# Side chains at an antibody interface with ErpA

The target, the bacterial iron-sulfur cluster insertion protein ErpA: MQLPPIVTPRAYERLSEIGAAEDGKALRVAVEGGGCSGFQYEIKLDEPAGDDLVLEESGEKVVVDPVSLPFLAGATIDFSDELIGARFTIDNPNASSSCGCGTSFSM

The starting antibody Fv: VH: QVQLVQSGSELKKPGASVKVSCKASEYNFTDHFMNWVKQAPGQGFEWMGWIYPKVGKPTYAQGFTGRFVFSLDTSVSTAYLQISSLKAEDTATYYCANLNNDGIGYWGQGTTVTVSS VL: DVVMTQTPPSLPVNPGEPASISCRSSQSPLDSYIIVENHWYLQKPGQSPQLLIYKASNRASGVPDRFSGSGSGTDFTLKISWVEAEDVGVYFCSQRLGRLRTFGGGTKLEIK

Co-folded model of the target and the binder:
Amino acid sequence: MQLPPIVTPRAYERLSEIGAAEDGKALRVAVEGGGCSGFQYEIKLDEPAGDDLVLEESGEKVVVDPVSLPFLAGATIDFSDELIGARFTIDNPNASSSCGCGTSFSM
Amino acid sequence: QVQLVQSGSELKKPGASVKVSCKASEYNFTDHFMNWVKQAPGQGFEWMGWIYPKVGKPTYAQGFTGRFVFSLDTSVSTAYLQISSLKAEDTATYYCANLNNDGIGYWGQGTTVTVSS
Amino acid sequence: DVVMTQTPPSLPVNPGEPASISCRSSQSPLDSYIIVENHWYLQKPGQSPQLLIYKASNRASGVPDRFSGSGSGTDFTLKISWVEAEDVGVYFCSQRLGRLRTFGGGTKLEIK
């Protein structure tokens, strides 16, 4: 059994601020092979696909493809307002280590 | 062809309320955000915010979070702007608009609200 | 807050002459996810606005090719290669910054 990712209220509010839903876009969170720790996140605006897991609040969407979903079970997708770099972040309980940048991880 | 047809112009006294309608035709009403834009006499445009018909949740621009209410009736593809406690500064032409500008920029004909004692 | 500075505020032009209108926004976006789009509208006397140019340089359907747009980011320009009597009205620039919309103050184009 897989737990879906959790999307924070701040992440959904940021998608609203970006204007994602107005253009029919969602935040796509995917896991690809590679990166400094063996896996890397891909985070981009994209149109939902028919087989995506769709997480939705107030018309804003986060989507995860079926291949990526097991790697993100129980992960928290948030948005950081830090002064140096505002960005979407992933806190992934399935990760055993991560790169200093936070975009790569190992299981 | 997409059309946004607004209700007729209104003359109101301070403290009254007004409800402007905007009926959409020839597109999927629930797929597009409905924007409201204010144009005071002899002035430029102020974006007031939008409502997303699929969700029914409005977003208001700063300065329009109090007396202004966006609403919908999806069964007749109609959006509404309600202004309560009217003030002289609310005298303006109000437009509904689809501002998703991928080559498409539809505006209603405008509804002039005049607030005078 | 984004401030759109549009110049000139008034533009008297002889028929057949070129015209140029510029806009500058006060901010660039701080992250790569925010959608930024620059547009131009014309409001002819007694009418609602109509889209002329979208995404800085694309003419809307039915807009004559004597209208062109250029620029990106904070600075963008509308040009009319020759002005005709039917071009009279108020021109507005607009910027979309994510969900937010800001309009320039307008340029009243008049025939001398």
């Amino acid at each position: 059994m897989q737990l879906p990712p959790i999307v924070t209220p701040r992440a959904y509010e940021r998608l609203s601020e970006i204007g994602a839903a107005e253009d029919g876009k969602a935040l796509r969170v995917a896991v690809e092979g590679g990166g400094c720790s063996g896996f890397q996140y891909e985070i981009k605006l994209d149109e939902p696909a028919g087989d995506d897991l769709v997480l939705e609040e107030s018309g804003e969407k986060v989507v995860v493809d079926p291949v990526s979903l097991p790697f993100l079970a129980g992960a928290t997708i948030d948005f950081s307002d830090e002064l140096i770099g505002a960005r979407f972040t992933i806190d992934n309980p399935n990760a055993s280590s991560s790169c200093g940048c936070g975009t790569s991880f190992s299981m | 062809q997409v059309q946004l047809v607004q209700s007729g112009s209104e003359l109101k006294k301070p403290g009254a309320s007004v409800k402007v309608s905007c009926k959409a035709s020839e597109y999927n009403f629930t797929d597009h955000f409905m924007n409201w834009v204010k144009q005071a006499p002899g002035q430029g445009f102020e974006w007031m915010g939008w409502i997303y018909p699929k969700v029914g949740k409005p977003t208001y621009a700063q300065g329009f979070t109090g007396r202004f209410v966006f609403s919908l009736d999806t069964s007749v593809s109609t959006a509404y702007l309600q202004i309560s406690s009217l003030k002289a500064e609310d005298t303006a032409t109000y437009y509904c608009a689809n501002l998703n500008n991928d080559g498409i920029g539809y505006w209603g004909q405008g509804t002039t609200v005049t607030v005078s004692s | 807050d984004v401030v759109m500075t549009q110049t000139p505020p008034s533009l008297p032009v002889n028929p057949g002459e070129p015209a140029s209108i510029s806009c500058r926004s006060s901010q660039s976006p701080l992250d790569s996810y925010i959608i930024v789009e620059n547009h131009w509208y014309l409001q002819k006397p007694g009418q609602s606005p109509q889209l002329l140019i979208y995404k800085a340089s694309n003419r809307a359907s039915g807009v004559p090719d004597r209208f062109s747009g250029s620029g990106s980011g904070t600075d963008f320009t509308l040009k009319i290669s020759w002005v005709e009597a039917e071009d009279v009205g108020v021109y507005f620039c607009s910027q979309r910054l994510g969900r937010l919309r800001t309009f320039g103050g307008g340029t009243k184009l008049e025939i001398k």

The site centers on a helical stretch of ErpA from Glu13 to Asp23, rich in acidic side chains and interrupted at Gly19. Beside it lie the strand residues Leu45 and Phe88 and a loop bearing Ser58.

Antibody residues are marked heavy or light and numbered sequentially along each chain; all others belong to ErpA. Each mutant is compared with its parent, the best design so far. All structures and binding outcomes here are computed predictions, not measurements.

## The acidic patch and the nonpolar surface beside it

Heavy Phe33Arg with light Arg96Asn is far inferior by the score. In the parent, heavy Phe33 in CDR-H1 rests against Ala21 and Glu22, while light Arg96 in CDR-L3 forms salt bridges to Glu22 and Asp23 and a hydrogen bond to the Gly19 backbone. The mutant has no reliable pose. Losing either the ring or the well-placed charge could be responsible.

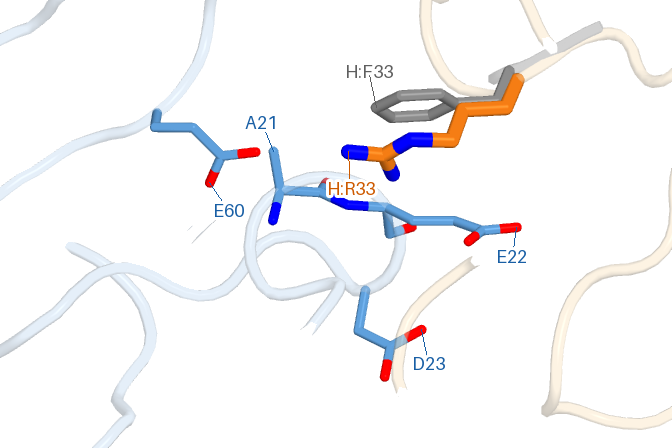
Heavy Phe33Arg, laid onto the parent's pose near Ala21 and Glu22, with the old side chain gray, the new one orange and target residues blue. Each close-up shows one of several predicted models, with close polar atoms joined by dashes; the description keeps to bonds found in a majority of the models.

With light Tyr33Met and light Ala56Gly, predicted affinity rises. Light Tyr33 in CDR-L1 lies against Ile18, Ile43 and Phe88; methionine keeps Ile18 and Phe88 and trades Ile43 for Lys44 and Leu45. A flexible, nonpolar chain may follow this surface better than a rigid ring. Light position 56, in CDR-L2, makes no lasting contact in either form. Both changes are carried forward.

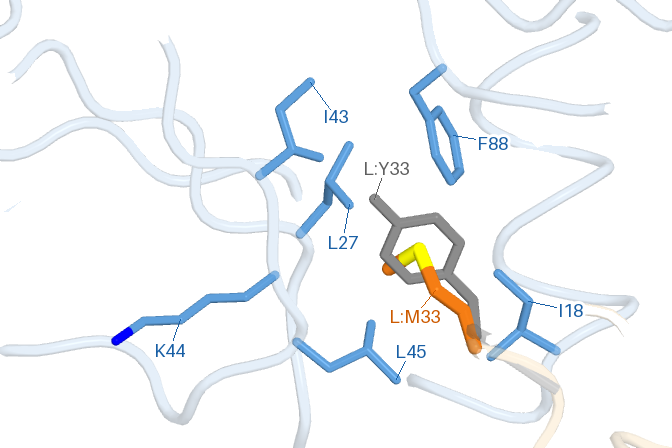
Light Tyr33Met beside Ile18, Ile43, Lys44, Leu45 and Phe88.

The reversal, light Met33Tyr, is inferior by the score. Tyrosine reaches only Ile18 and Phe88, and light Ile35 loses its backbone hydrogen bond to Ile18. Because light Gly56 is still present, this comparison isolates methionine as the favored residue, and it stays.

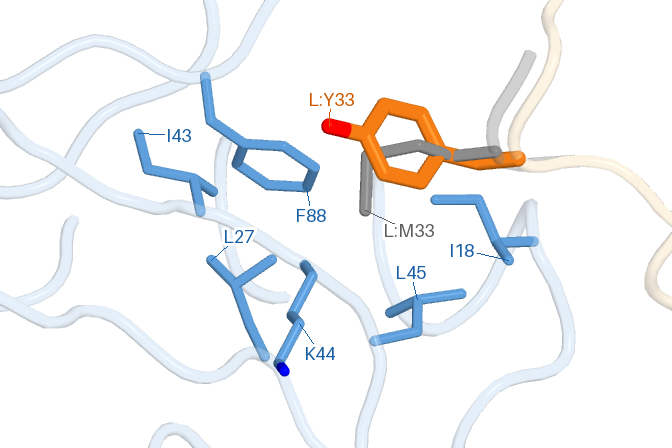
Light Met33Tyr beside Ile18, Lys44, Leu45 and Phe88.

## The light chain against Arg14 to Gly19

Light Gly98Val makes predicted affinity fall sharply. This CDR-L3 glycine only grazes Glu17, Ile18 and Gly19, yet with valine no dependable pose emerges. There may be no room for a side chain, or the loop may need a backbone shape that only glycine adopts easily.

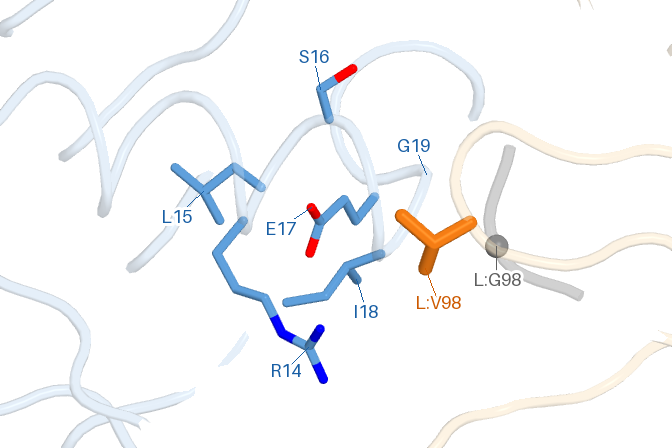
Light Gly98Val, laid onto the parent's pose near Glu17, Ile18 and Gly19.

Light Asp31Glu with light Gly98Ser is far inferior by the score. Light Asp31 in CDR-L1 pairs with Arg14 in the parent, but the mutant cannot be placed with confidence. Glutamate keeps the charge at greater length, and serine adds only a small side chain; their effects cannot be separated.

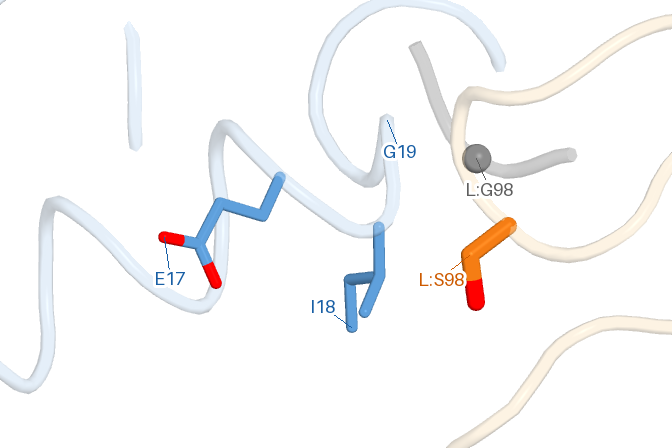
Light Gly98Ser near Glu17, Ile18 and Gly19.

For light Ile34Gln with light Gly98Glu, predicted affinity falls steeply. The parent's light Ile34 in CDR-L1 lies against Arg14 and Ile18, and the mutant's pose is uncertain. Glutamine makes a nonpolar contact polar, while glutamate would bring negative charge toward Glu17. Glycine loss is the common thread in these three discarded mutants, though only valine tests it alone.

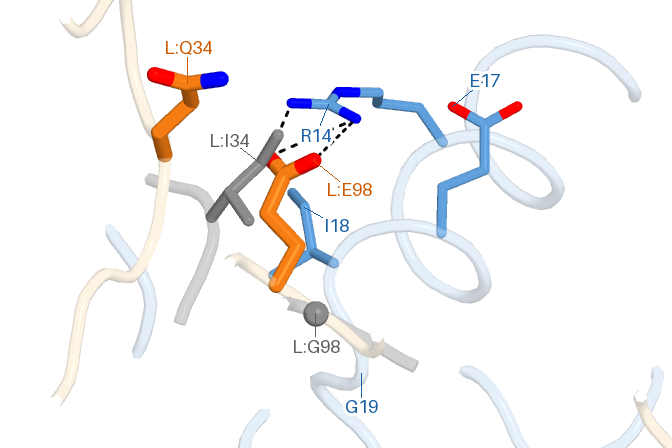
Light Gly98Glu and light Ile34Gln near Arg14, Glu17, Ile18 and Gly19.

## CDR-H2 and the center of CDR-L3

Heavy Pro58Leu is superior by the score and becomes the parent. Neither residue at this CDR-H2 position holds a steady contact with ErpA. Nearby, heavy Lys57 gains a hydrogen bond to Ser16, while heavy Phe33 loses touch with Ala21. Removing proline may let the loop settle differently, but the contacts do not clearly explain the gain.

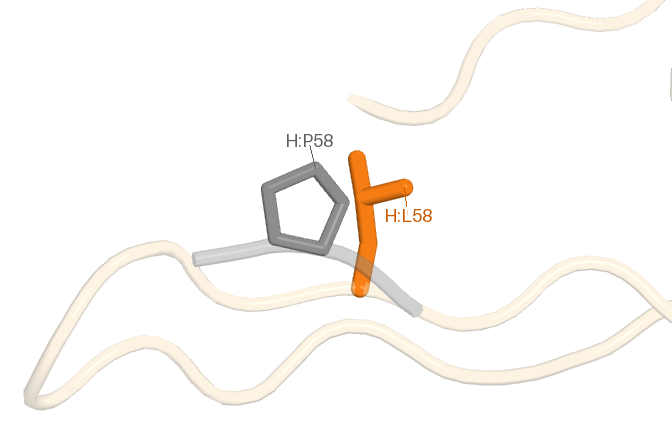
Heavy Pro58Leu, with no target residue close enough to draw.

With light Arg96Val, predicted affinity falls a long way. A short, uncharged side chain cannot reproduce arginine's bonds to Gly19, Glu22 and Asp23, and no trustworthy pose remains. This single change suggests that the interface depends on a long, positive residue here.

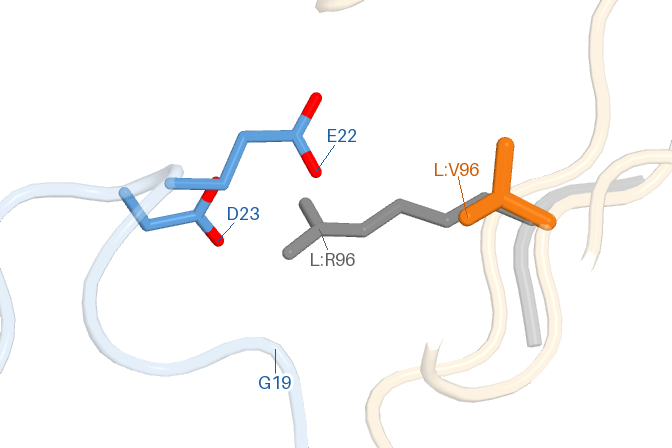
Light Arg96Val, laid onto the parent's pose near Gly19, Glu22 and Asp23.

Heavy Lys57Val is about level with the parent by the score. The CDR-H2 hydrogen bond to Ser16 gives way to packing against the target's Ser58. Either contact seems to serve, so that bond alone probably does not explain the benefit of heavy Leu58. Lysine is retained.

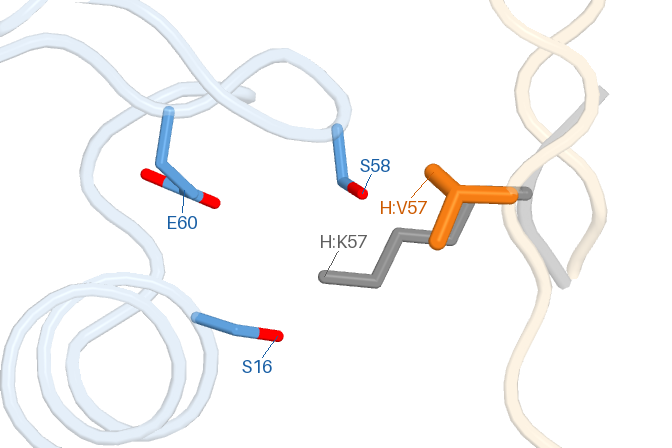
Heavy Lys57Val near the target's Ser16, Ser58 and Glu60.

## Around Glu22 and Asp23

Light Ser32Glu with light Glu37His makes predicted affinity rise. In CDR-L1, light Ser32 only brushes Arg14, and its replacement has no stable partner. Light Glu37 sits close to the like charge of Asp23, whereas histidine forms a hydrogen bond to it. Exchanging repulsion for a bond is a plausible explanation, although neither change is tested alone. Both enter the parent.

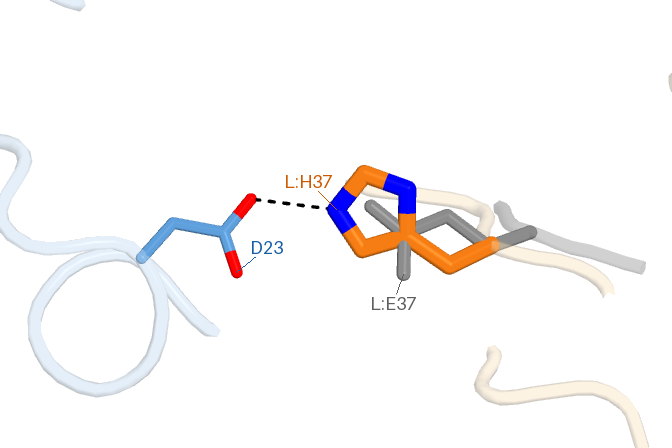
Light Glu37His beside Asp23.

Heavy Asn101Glu leaves predicted affinity essentially unchanged. The CDR-H3 asparagine forms a hydrogen bond to Asp23, while glutamate puts negative charge near both Glu22 and Asp23. The contacts suggest a penalty and do not explain its absence. The parent keeps asparagine.

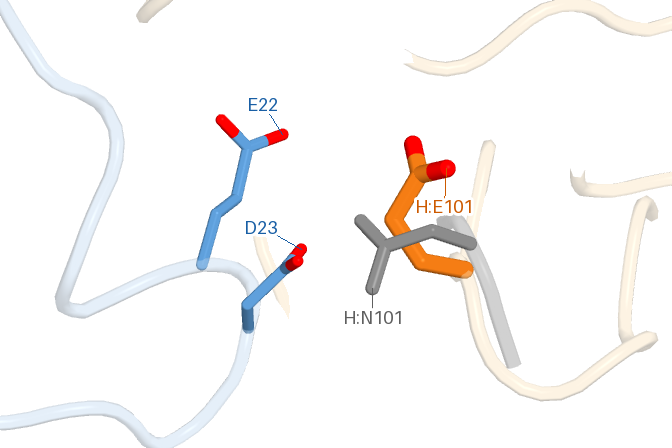
Heavy Asn101Glu beside Glu22 and Asp23.

By the score, light Arg101Asp is far inferior. The CDR-L3 salt bridge to Glu22 disappears, and aspartate finds no partner. Light Arg96 also loses its bonds to Gly19 and Asp23, and light Arg99 its bridge to Glu13. New contacts to Asp23 from light His37 and light Lys55 do not compensate. The charge reversal appears to unsettle the whole loop.

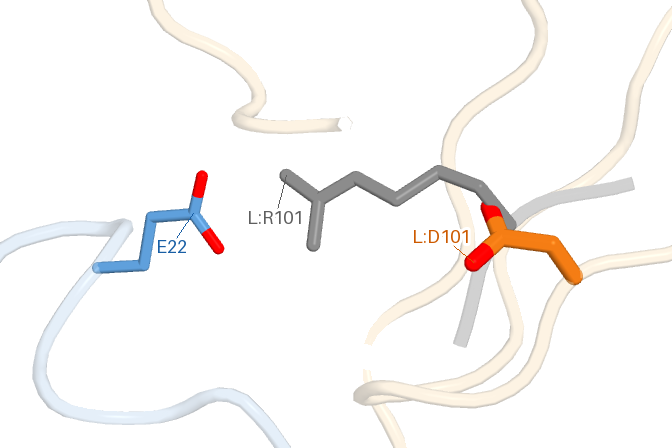
Light Arg101Asp near Glu22.

Light Ile35Lys with light Arg101Asn brings a large fall in predicted affinity. Light Ile35 in CDR-L1 packs against Ile18, Asp23 and Leu45 and bonds to the Ile18 backbone; lysine merely skims Asp23. Asparagine gives up the Glu22 bridge, and light Arg96 again loses Gly19, although light Met33 picks up Ile43. Either change could be costly, and lysine shows that positive charge alone does not secure a bridge.

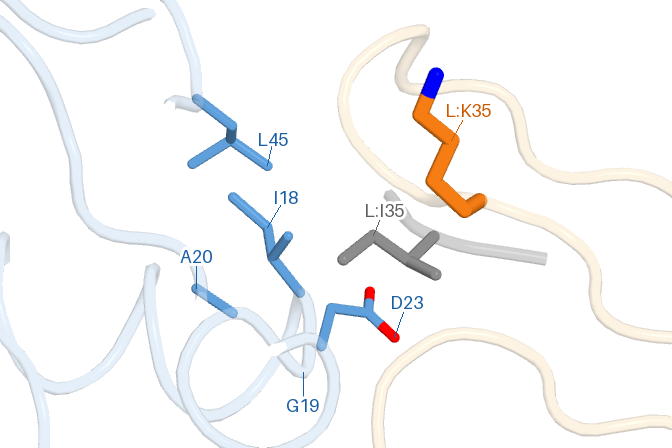
Light Ile35Lys near Ile18, Asp23 and Leu45.

Heavy Phe33Tyr is roughly equivalent by the score and is not adopted. Phenylalanine lies against Ala21 and Glu22 in the current parent, and tyrosine keeps the Glu22 contact. The ring seems to suffice, with no evident benefit from the hydroxyl.

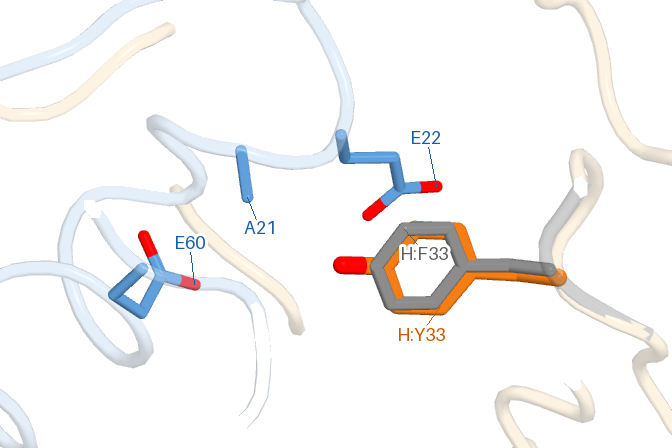
Heavy Phe33Tyr near Ala21, Glu22 and Glu60.

## The helix face at Glu13, Ser16 and Glu17

With light Ile34Leu and light Arg99Gln, predicted affinity falls. Leucine preserves the packing against Ile18. In CDR-L3, glutamine keeps arginine's hydrogen bonds to Ser16 and the Glu17 backbone but loses the Glu13 salt bridge and the packing on Ser16. Heavy Lys57 gains bonds to the target's Ser58 backbone and Glu60, without making up the difference. The cost could come from either change, and neither is kept.

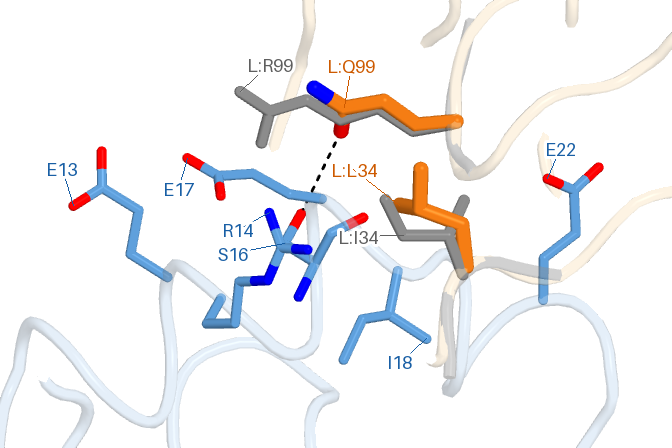
Light Arg99Gln and light Ile34Leu near Glu13, Ser16, Glu17 and Ile18.

Light Arg96Lys with light Arg99Asn is comparable to the parent by the score. Lysine preserves the bonds to Gly19, Glu22 and Asp23, supporting the need for reach and positive charge. Asparagine bonds to both the side chain and backbone of Ser16 and keeps the Glu17 backbone bond. It too lacks the Glu13 bridge, so that bridge appears dispensable, at least in this combination. The parent stands.

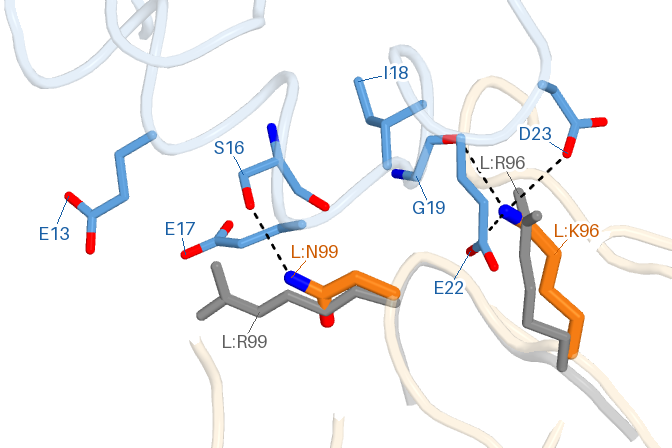
Light Arg99Asn and light Arg96Lys near Ser16, Glu17, Gly19, Glu22 and Asp23.

## What ErpA asks of a binder

The best design overall is: VH: QVQLVQSGSELKKPGASVKVSCKASEYNFTDHFMNWVKQAPGQGFEWMGWIYPKVGKLTYAQGFTGRFVFSLDTSVSTAYLQISSLKAEDTATYYCANLNNDGIGYWGQGTTVTVSS VL: DVVMTQTPPSLPVNPGEPASISCRSSQSPLDEMIIVHNHWYLQKPGQSPQLLIYKGSNRASGVPDRFSGSGSGTDFTLKISWVEAEDVGVYFCSQRLGRLRTFGGGTKLEIK

It carries heavy Pro58Leu and light Ser32Glu, Tyr33Met, Glu37His and Ala56Gly. It is far superior to the start by the score, and its interface is predicted with confidence.

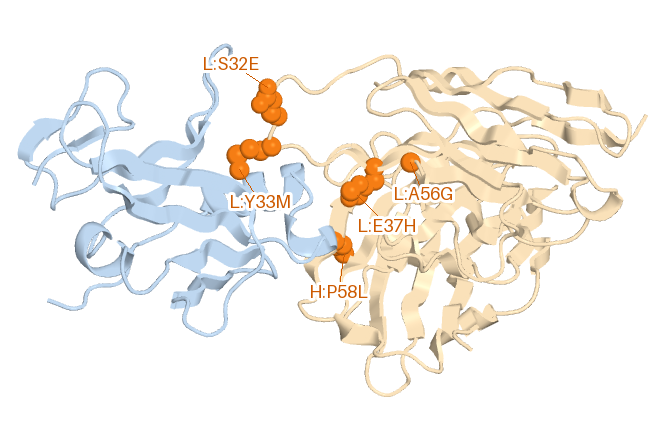
The final complex, with ErpA pale blue, the antibody pale orange and side chains that differ from the start as orange spheres.

The predictions favor long, positive side chains facing Glu22 and Asp23: arginine or lysine at light 96 and arginine at light 101. They favor glycine at light 98, and methionine over tyrosine at light 33, where it joins light Ile34 and Ile35 in covering the surface around Ile18.

Around this core, the favored design has light His37 bonding to Asp23, light Asp31 pairing with Arg14, and light 99 bonding to Ser16 and the Glu17 backbone. Leucine is preferred to proline at heavy 58, either aromatic ring tested serves at heavy 33, and heavy 57 and 101 tolerate the alternatives tried.

The predictions argue against a side chain at light 98, against removing the positive charge at light 96 or 101 and, less certainly, against making light 34 or 35 polar.